The starting design was a 72-residue helical minibinder, modelled against the strands and adjoining loops of a DUF3168 domain-containing protein from Caulobacterales.

Target sequence: MSDKPLIDALVATLKAAPAVTAIAGQRVYGAGPRLPTYPCVVVTRAEGRAVGGVGGEGIEHLLTLTCASRFGGPEEARALVAAVRAALHDARPTLVGRRLVNLRVPYADVFAGADRETTLGIVRVRAVTEAL

Starting binder: DEYFRAFRKLNKKKLKKFIEYLKENGYEKFASLIASSGSGSIGSIALQVFNEIDMKEEEKLVKILKKFLKEN

Predicted starting complex, target first:
Amino acid sequence: MSDKPLIDALVATLKAAPAVTAIAGQRVYGAGPRLPTYPCVVVTRAEGRAVGGVGGEGIEHLLTLTCASRFGGPEEARALVAAVRAALHDARPTLVGRRLVNLRVPYADVFAGADRETTLGIVRVRAVTEAL
Amino acid sequence: DEYFRAFRKLNKKKLKKFIEYLKENGYEKFASLIASSGSGSIGSIALQVFNEIDMKEEEKLVKILKKFLKEN
């Protein structure tokens, strides 16, 4: 099952959101580069499972976006997480070849990275899509 | 989302106990992943493990962790 239409739509949504681009610019990636520049947002895990659906193939998607910052303290990562959540909460993206049934952001958090110079944020996204 | 919430309840001392609990109960992959994630915040360890497991493994690890926390 493919998550790509949803991932592409979310990346496009974030790249178009002023509050996100003010912090991360265009550094929003569906698959992370080996050597990102900071701050950035990366889709770091994406999974789907079939859900019941008469007449159409419903897929429940679980995506995890990681926000990474090297600002020196948590403020930039917190701001980026808040911007990402706000952009996705209000979004009604059109997907290529699928219908978006619902989208929600049930969890977000910010914590220190392993090397003390990096602050990480996570944003978990749940969505249901259907075939057209 | 229960994974990060449950992991957040650990501290460094309980994390060491949880690794031993996993080994004792035959969950060697989870024990190895947690032990190899190194130092750092509990959150960063949780994320490193999270990136190495799938949704089914996440659900299983959450159940094990919740049982550990209830018993310890």
């Amino acid at each position: 099952m493919s998550d790509k239409p949803l991932i592409d739509a979310l990346v496009a949504t974030l790249k178009a959101a002023p509050a996100v681009t003010a912090i991360a610019g265009q550094r929003v990636y569906g698959a992370g580069p080996r050597l990102p520049t900071y701050p950035c947002v990366v889709v770091t895990r994406a999974e789907g499972r079939a859900v019941g659906g008469v007449g159409g193939e419903g897929i429940e998607h679980l995506l995890t976006l990681t926000c990474a910052s090297r600002f020196g303290g948590p403020e930039e990562a917190r701001a980026l997480v808040a911007a990402v959540r706000a952009a996705l909460h209000d979004a009604r993206p059109t997907l290529v070849g699928r219908r978006l049934v619902n989208l929600r952001v049930p969890y977000a958090d910010v914590f220190a990275g392993a090397d003390r110079e990096t602050t990480l944020g996570i944003v978990r996204v749940r969505a249901v899509t259907e075939a057209l | 989302d229960e994974y990060f919430r449950a992991f957040r309840k650990l501290n460094k001392k309980k994390l060491k106990k949880f690794i031993e609990y996993l080994k004792e109960n035959g969950y060697e992959k989870f024990a190895s992943l947690i032990a190899s994630s190194g130092s750092g915040s509990i959150g960063s360890i949780a994320l490193q493990v999270f990136n190495e497991i799938d949704m089914k493994e996440e659900e299983k690890l959450v159940k094990i962790l919740k049982k550990f926390l209830k018993e310890n």

All structures and changes in binding described here were computed, not measured.

The binder's Phe4, Arg5 and Leu47 covered a hydrophobic patch formed by target Tyr107, Phe111 and Ile122, while its Ser41 and Ser44 met target Ala112 and Gly113. Binder Phe50 lay against target Arg45, Thr64 and Arg124, and binder Met55 against target Glu47 and Arg49. Salt bridges joined the binder's Asp1, Glu58 and Glu59 to these arginines. Each round mutated the best design so far, called the template.

## Round 1: positions 41, 44 and 55

Ser41Trp + Ser44Met + Met55Arg was far less likely to bind, by the model. Ser41 had hydrogen-bonded to the backbone of target Ala112, Ser44 had touched target Gly113, and Met55 had rested on target Glu47 and Arg49. The variant could not be placed reliably, so crowding at the loop and repulsion from Arg49 were only possible explanations.

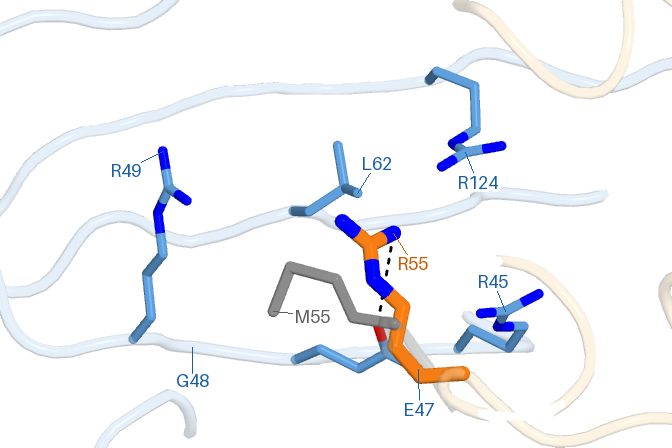
Met55Arg is shown near target Glu47 and Arg49, with the old side chain gray, the new one orange and target residues blue. The close-ups each come from a single predicted structure, whose polar contacts are dashed; a bond that most other predictions lack is treated as absent in the text.

## Round 2: positions 47, 50 and 51

Leu47Ile + Phe50Tyr + Asn51Ser came out behind in the prediction. Isoleucine kept leucine's partners and added target Leu120, while tyrosine added hydrogen bonds to target Thr64 and Arg124. Serine gave up only a marginal contact with target Thr44. These contacts did not explain the decline, a reminder that a fuller interface need not be a better one.

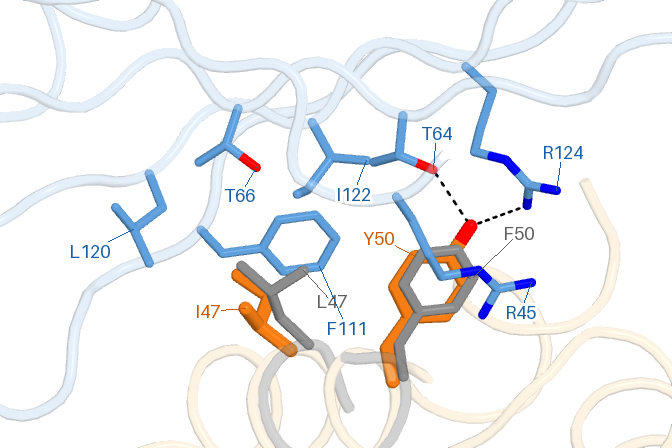
Phe50Tyr and Leu47Ile are shown with target Thr64, Phe111, Leu120 and Arg124.

## Round 3: positions 1, 48 and 51

Asp1Phe + Gln48Thr + Asn51Ser was computed to be strongly unfavorable. Asp1 had formed a salt bridge with target Arg124, whereas Gln48 and Asn51 had only grazed the target. Phenylalanine cannot supply that charge, which may have mattered, but no dependable arrangement of the complex emerged to inspect.

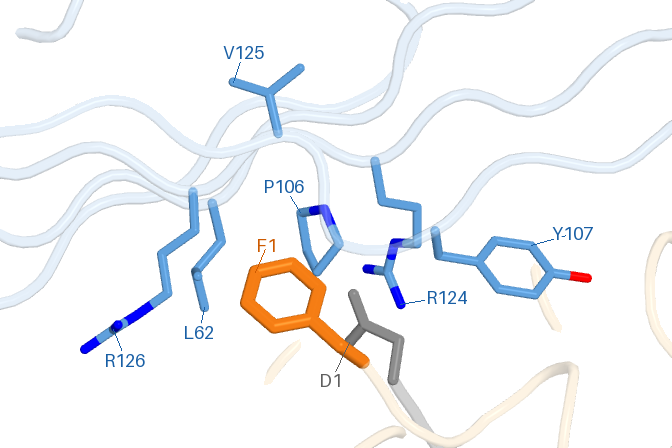
Asp1Phe is shown near target Pro106, Tyr107, Arg124 and Arg126.

## Round 4: positions 51 and 59

Asn51Arg + Glu59Thr was expected to reduce affinity greatly. Asn51 had scarcely reached target Thr44, but Glu59 had paired with target Arg49. The variant's placement was again uncertain. Adding a positive charge while removing a negative one plausibly suited this arginine-rich surface poorly. The starting design remained the template.

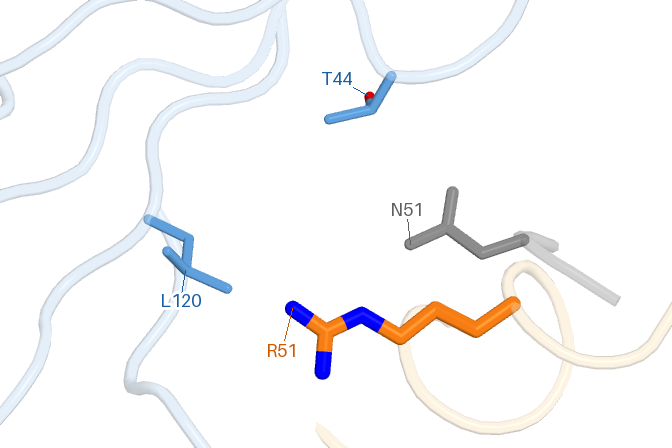
Asn51Arg is shown with target Thr44 and Leu120.

## Round 5: positions 50, 54 and 59

With Phe50Asn + Asp54His + Glu59Ser, the modelled interface improved, and the variant became the template. Asn50 gave up the ring's packing and hydrogen-bonded to target Arg45. His54 stayed peripheral, and Ser59 lost the salt bridge to target Arg49. Elsewhere, binder Asp1 and Arg5 reached target Pro106, and binder Ser44 met target Phe111. A slightly different seating may have outweighed the losses.

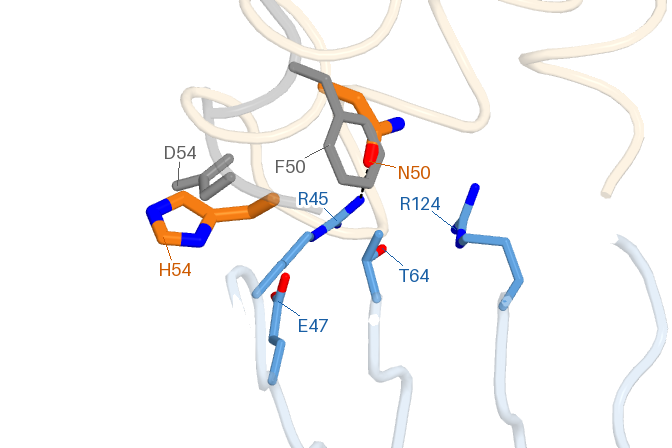
Phe50Asn and Asp54His are shown with target Arg45, Glu47, Thr64 and Arg124.

## Round 6: positions 5, 47 and 51

The model judged Arg5Val + Leu47Val + Asn51Lys less likely to bind. Val5 still touched target Tyr107 but lost the hydrogen bond to the backbone of target Pro106. Val47 retained target Ile122 but no longer reached Phe111, which also parted from binder Ser44. The valines may have been too short, and gains such as Lys51 meeting target Thr44 apparently did not compensate.

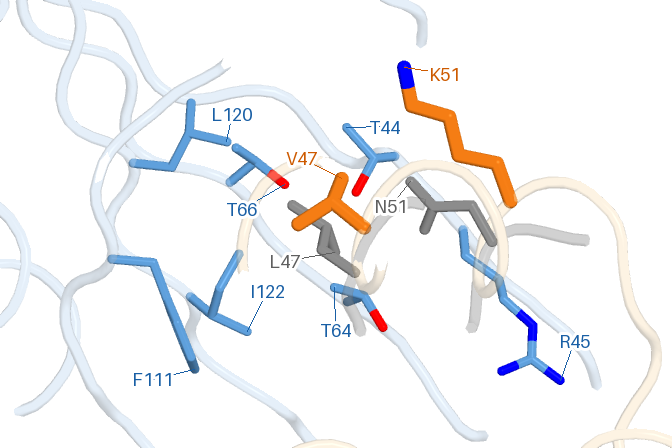
Leu47Val and Asn51Lys are shown near target Thr44, Phe111 and Ile122.

## Round 7: positions 4, 5 and 43

Phe4Tyr + Arg5Met + Gly43Ala made the modelled interface deteriorate sharply. Tyr4 kept the old ring's partners, Met5 lost the hydrogen bond to target Pro106, and Ala43 settled against target Phe111. Binder Ser41 and Ser44 lost their contacts with target Ala112 and Gly113, suggesting that even a methyl group at binder position 43 might displace this edge of the interface.

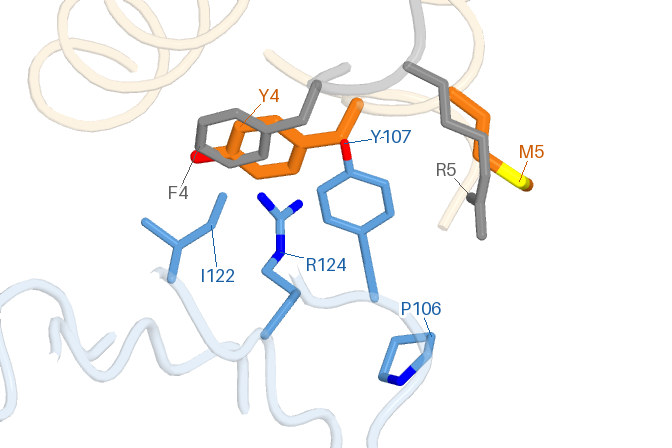
Phe4Tyr and Arg5Met are shown with target Pro106, Tyr107, Ile122 and Arg124.

## Round 8: positions 54 and 59

His54Asp + Ser59Glu was computed to be favorable and was carried forward. Glu59 recovered its salt bridge with target Arg49, as did binder Asp1 with target Arg124, probably outweighing the approach of Asp54 to the similarly charged target Glu47. Both mutations restored starting residues, leaving Phe50Asn as the only difference from the start and isolating it as a predicted gain.

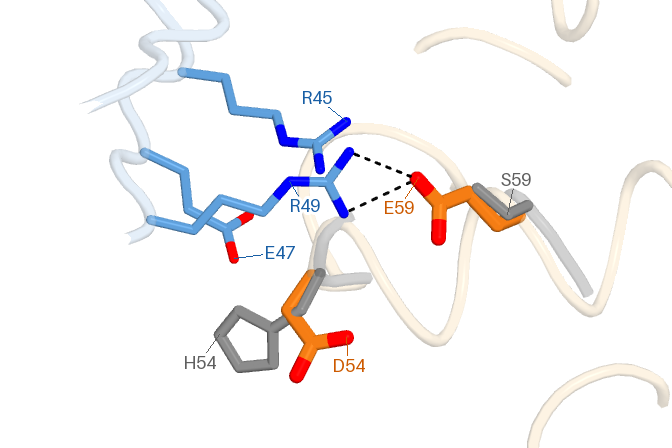
His54Asp and Ser59Glu are shown with target Arg45, Glu47 and Arg49.

## Round 9: positions 43 and 53

Gly43Leu + Ile53Trp fell far behind in the prediction. Trp53 kept the backbone hydrogen bond to target Arg45 and gained nothing with its ring. Leu43 pressed against target Phe111, which glycine had only brushed, and binder Ser44 lost target Gly113. As in round 7, added bulk at binder position 43 may have prevented a close approach.

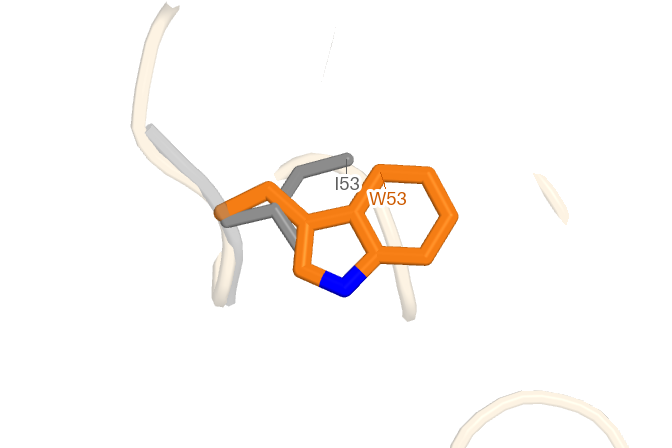
Ile53Trp is shown with no target residue near enough to be drawn.

## Round 10: positions 36, 50 and 56

Ser36Lys + Asn50Glu + Lys56Asp was expected to enhance affinity and became the template. Where Asn50 had hydrogen-bonded to target Arg45, Glu50 formed salt bridges with target Arg45 and Arg124, and lay against target Thr64 with a hydrogen bond. Asp56 paired with target Arg49, whereas lysine had lacked a steady partner. Position 36 stayed out of contact, so the new acids were the likelier contributors, although neither was tested alone.

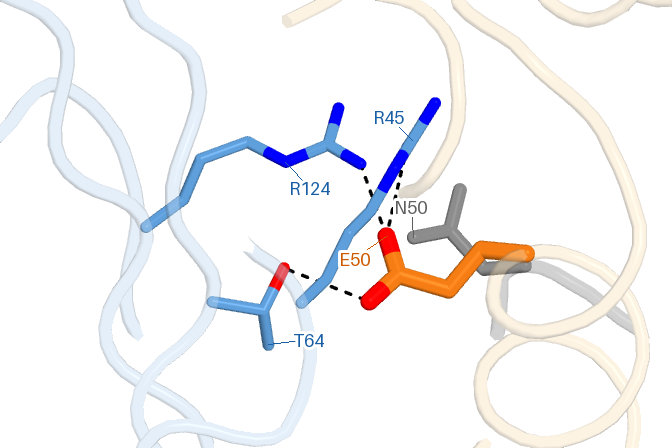
Asn50Glu is shown with target Arg45, Thr64 and Arg124.

## Round 11: positions 8, 50 and 58

For Arg8Tyr + Glu50Asp + Glu58Gln, the computed effect was very unfavorable. Tyr8 replaced a salt bridge to target Asp109 with a hydrogen bond and packing. Asp50 still paired with target Arg45 and Arg124 but, being shorter, missed Thr64, and neutral Gln58 lost its bridges to those arginines. Weaker charge pairing and reduced reach could both have contributed.

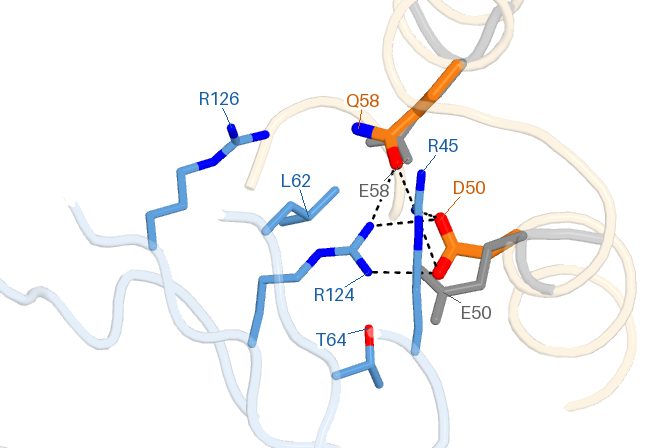
Glu50Asp and Glu58Gln are shown near target Arg45, Thr64 and Arg124.

## Round 12: positions 5, 44 and 50

Arg5Thr + Ser44Ala + Glu50Lys left the design much less likely to bind, by the model. Lys50 found target Glu47 but put a positive charge beside target Arg45 and Arg124, and binder Glu58 lost its bridge to Arg45. Thr5 lost target Pro106 and hardly reached Tyr107, while Ala44 kept serine's contacts. Charge repulsion was a likely part of the cost.

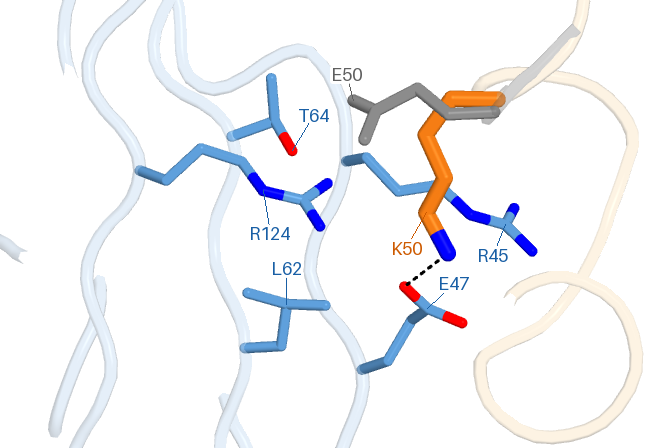
Glu50Lys is shown near target Arg45, Glu47 and Arg124.

## Round 13: positions 44 and 55

After Ser44Glu + Met55His, the modelled interface deteriorated markedly. Glu44 added contacts with target Ala114 and Leu120. His55 hydrogen-bonded to target Arg49 but lost methionine's packing against target Glu47 and Glu60, and binder Glu50 no longer nestled against target Thr64. A rigid ring may have followed this surface less well than flexible methionine, or partly burying Glu44 may have been costly.

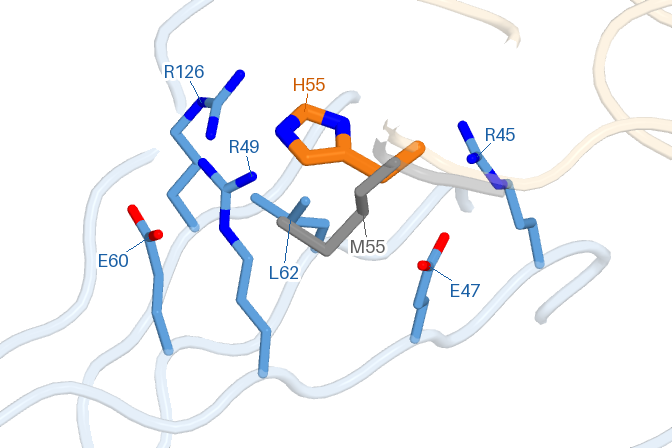
Met55His is shown with target Glu47, Arg49, Glu60 and Leu62.

## Round 14: positions 5 and 53

Arg5Met + Ile53Glu was expected to reduce affinity substantially. Met5 stayed on target Tyr107 but could not donate arginine's hydrogen bond to the backbone of target Pro106. Glu53 preserved the backbone bond to target Arg45, while binder Glu50 lost its packing against target Thr64. These modest contact changes only partly explained so large a decline.

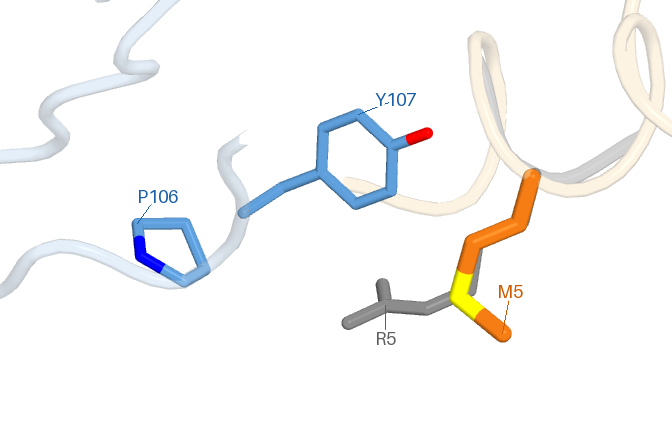
Arg5Met is shown beside target Pro106 and Tyr107.

## Round 15: positions 5, 55 and 58

The prediction put Arg5Phe + Met55Ile + Glu58Met far behind the template. Phe5 lost target Pro106 and only skimmed Tyr107, and Ile55 no longer reached target Glu60. Met58 touched target Leu62 in place of the salt bridges to target Arg45 and Arg124, and binder Glu50 also lost its bridge to Arg45. Hydrophobic contact seemed a poor substitute for this charged network.

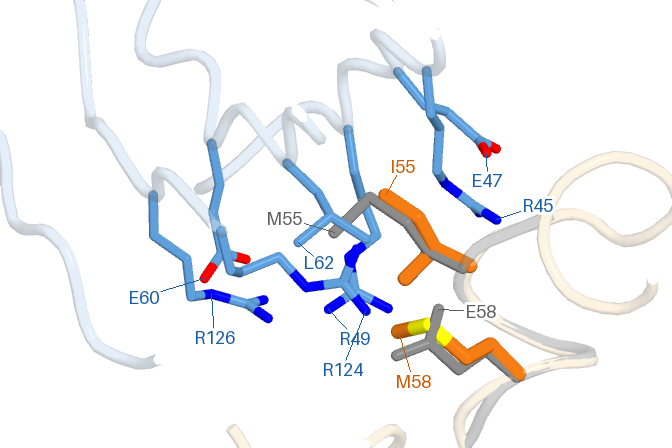
Met55Ile and Glu58Met are shown with target Arg45, Glu60, Leu62 and Arg124.

## Round 16: positions 3, 50 and 54

Tyr3Phe + Glu50Tyr + Asp54Asn was computed to be highly unfavorable. Position 3 remained marginal, and Asn54 removed a like charge near target Glu47. Tyr50 lay across target Arg45, Thr64 and Arg124 and hydrogen-bonded to Thr64, but formed no salt bridges. Binder Ser41 and Ile53 also lost their hydrogen bonds to the target. The ring probably could not make up for glutamate's charge.

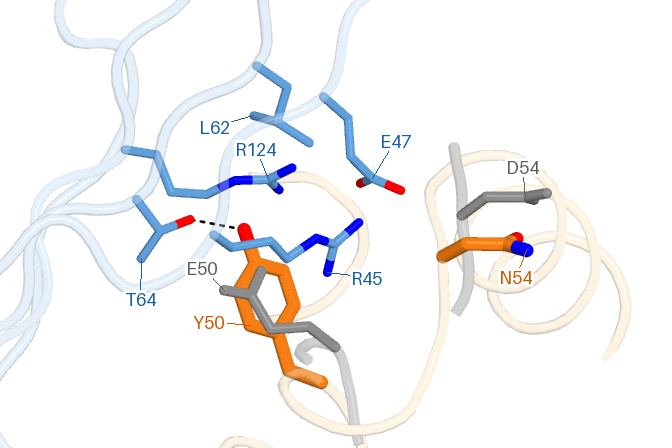
Glu50Tyr and Asp54Asn are shown with target Arg45, Glu47, Thr64 and Arg124.

## What the predictions favored

The best design came from round 10. It carried Ser36Lys + Phe50Glu + Lys56Asp relative to the start and finished far ahead of it in the prediction.

Final binder: DEYFRAFRKLNKKKLKKFIEYLKENGYEKFASLIAKSGSGSIGSIALQVENEIDMDEEEKLVKILKKFLKEN

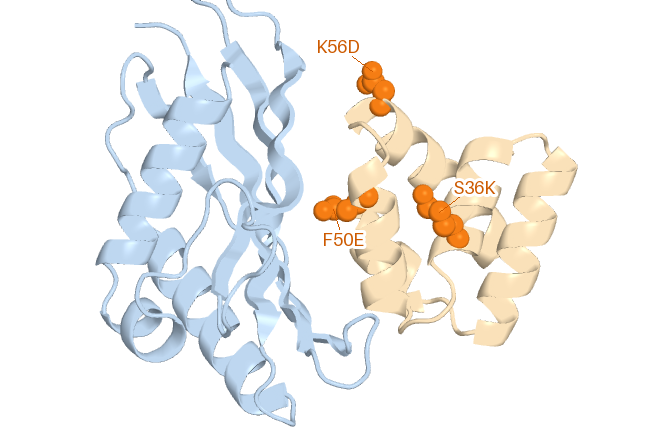
The final complex is shown with the target pale blue, the binder pale orange and the side chains that differ from the start as orange spheres.

The predictions favored acidic side chains facing the target's arginines. On the binder, Glu50 and Glu58 paired with target Arg45 and Arg124, Asp56 and Glu59 with target Arg49, and Asp1 with target Arg124 and Arg126. Glutamate appeared to suit position 50 because it combined negative charge with enough length to reach target Thor64.

Around this network, the favored binder kept hydrophobic Phe4 and Leu47 on the target's Tyr107, Phe111 and Ile122 patch, and flexible Met55 across target Glu47, Arg49, Glu60 and Leu62. Positive charge had its place where a partner existed, with binder Arg5 at the backbone of target Pro106 and binder Arg8 at target Asp109. The binder's Ser41, Gly43 and Ser44 stayed small near target Phe111 to Gly113.

Because mutations came in groups, most of these preferences were inferences. With that limit, the predictions argued against enlarging binder position 43, replacing Arg5 or Met55, neutralizing Glu58, or exchanging Glu50 for a shorter, aromatic or positively charged side chain.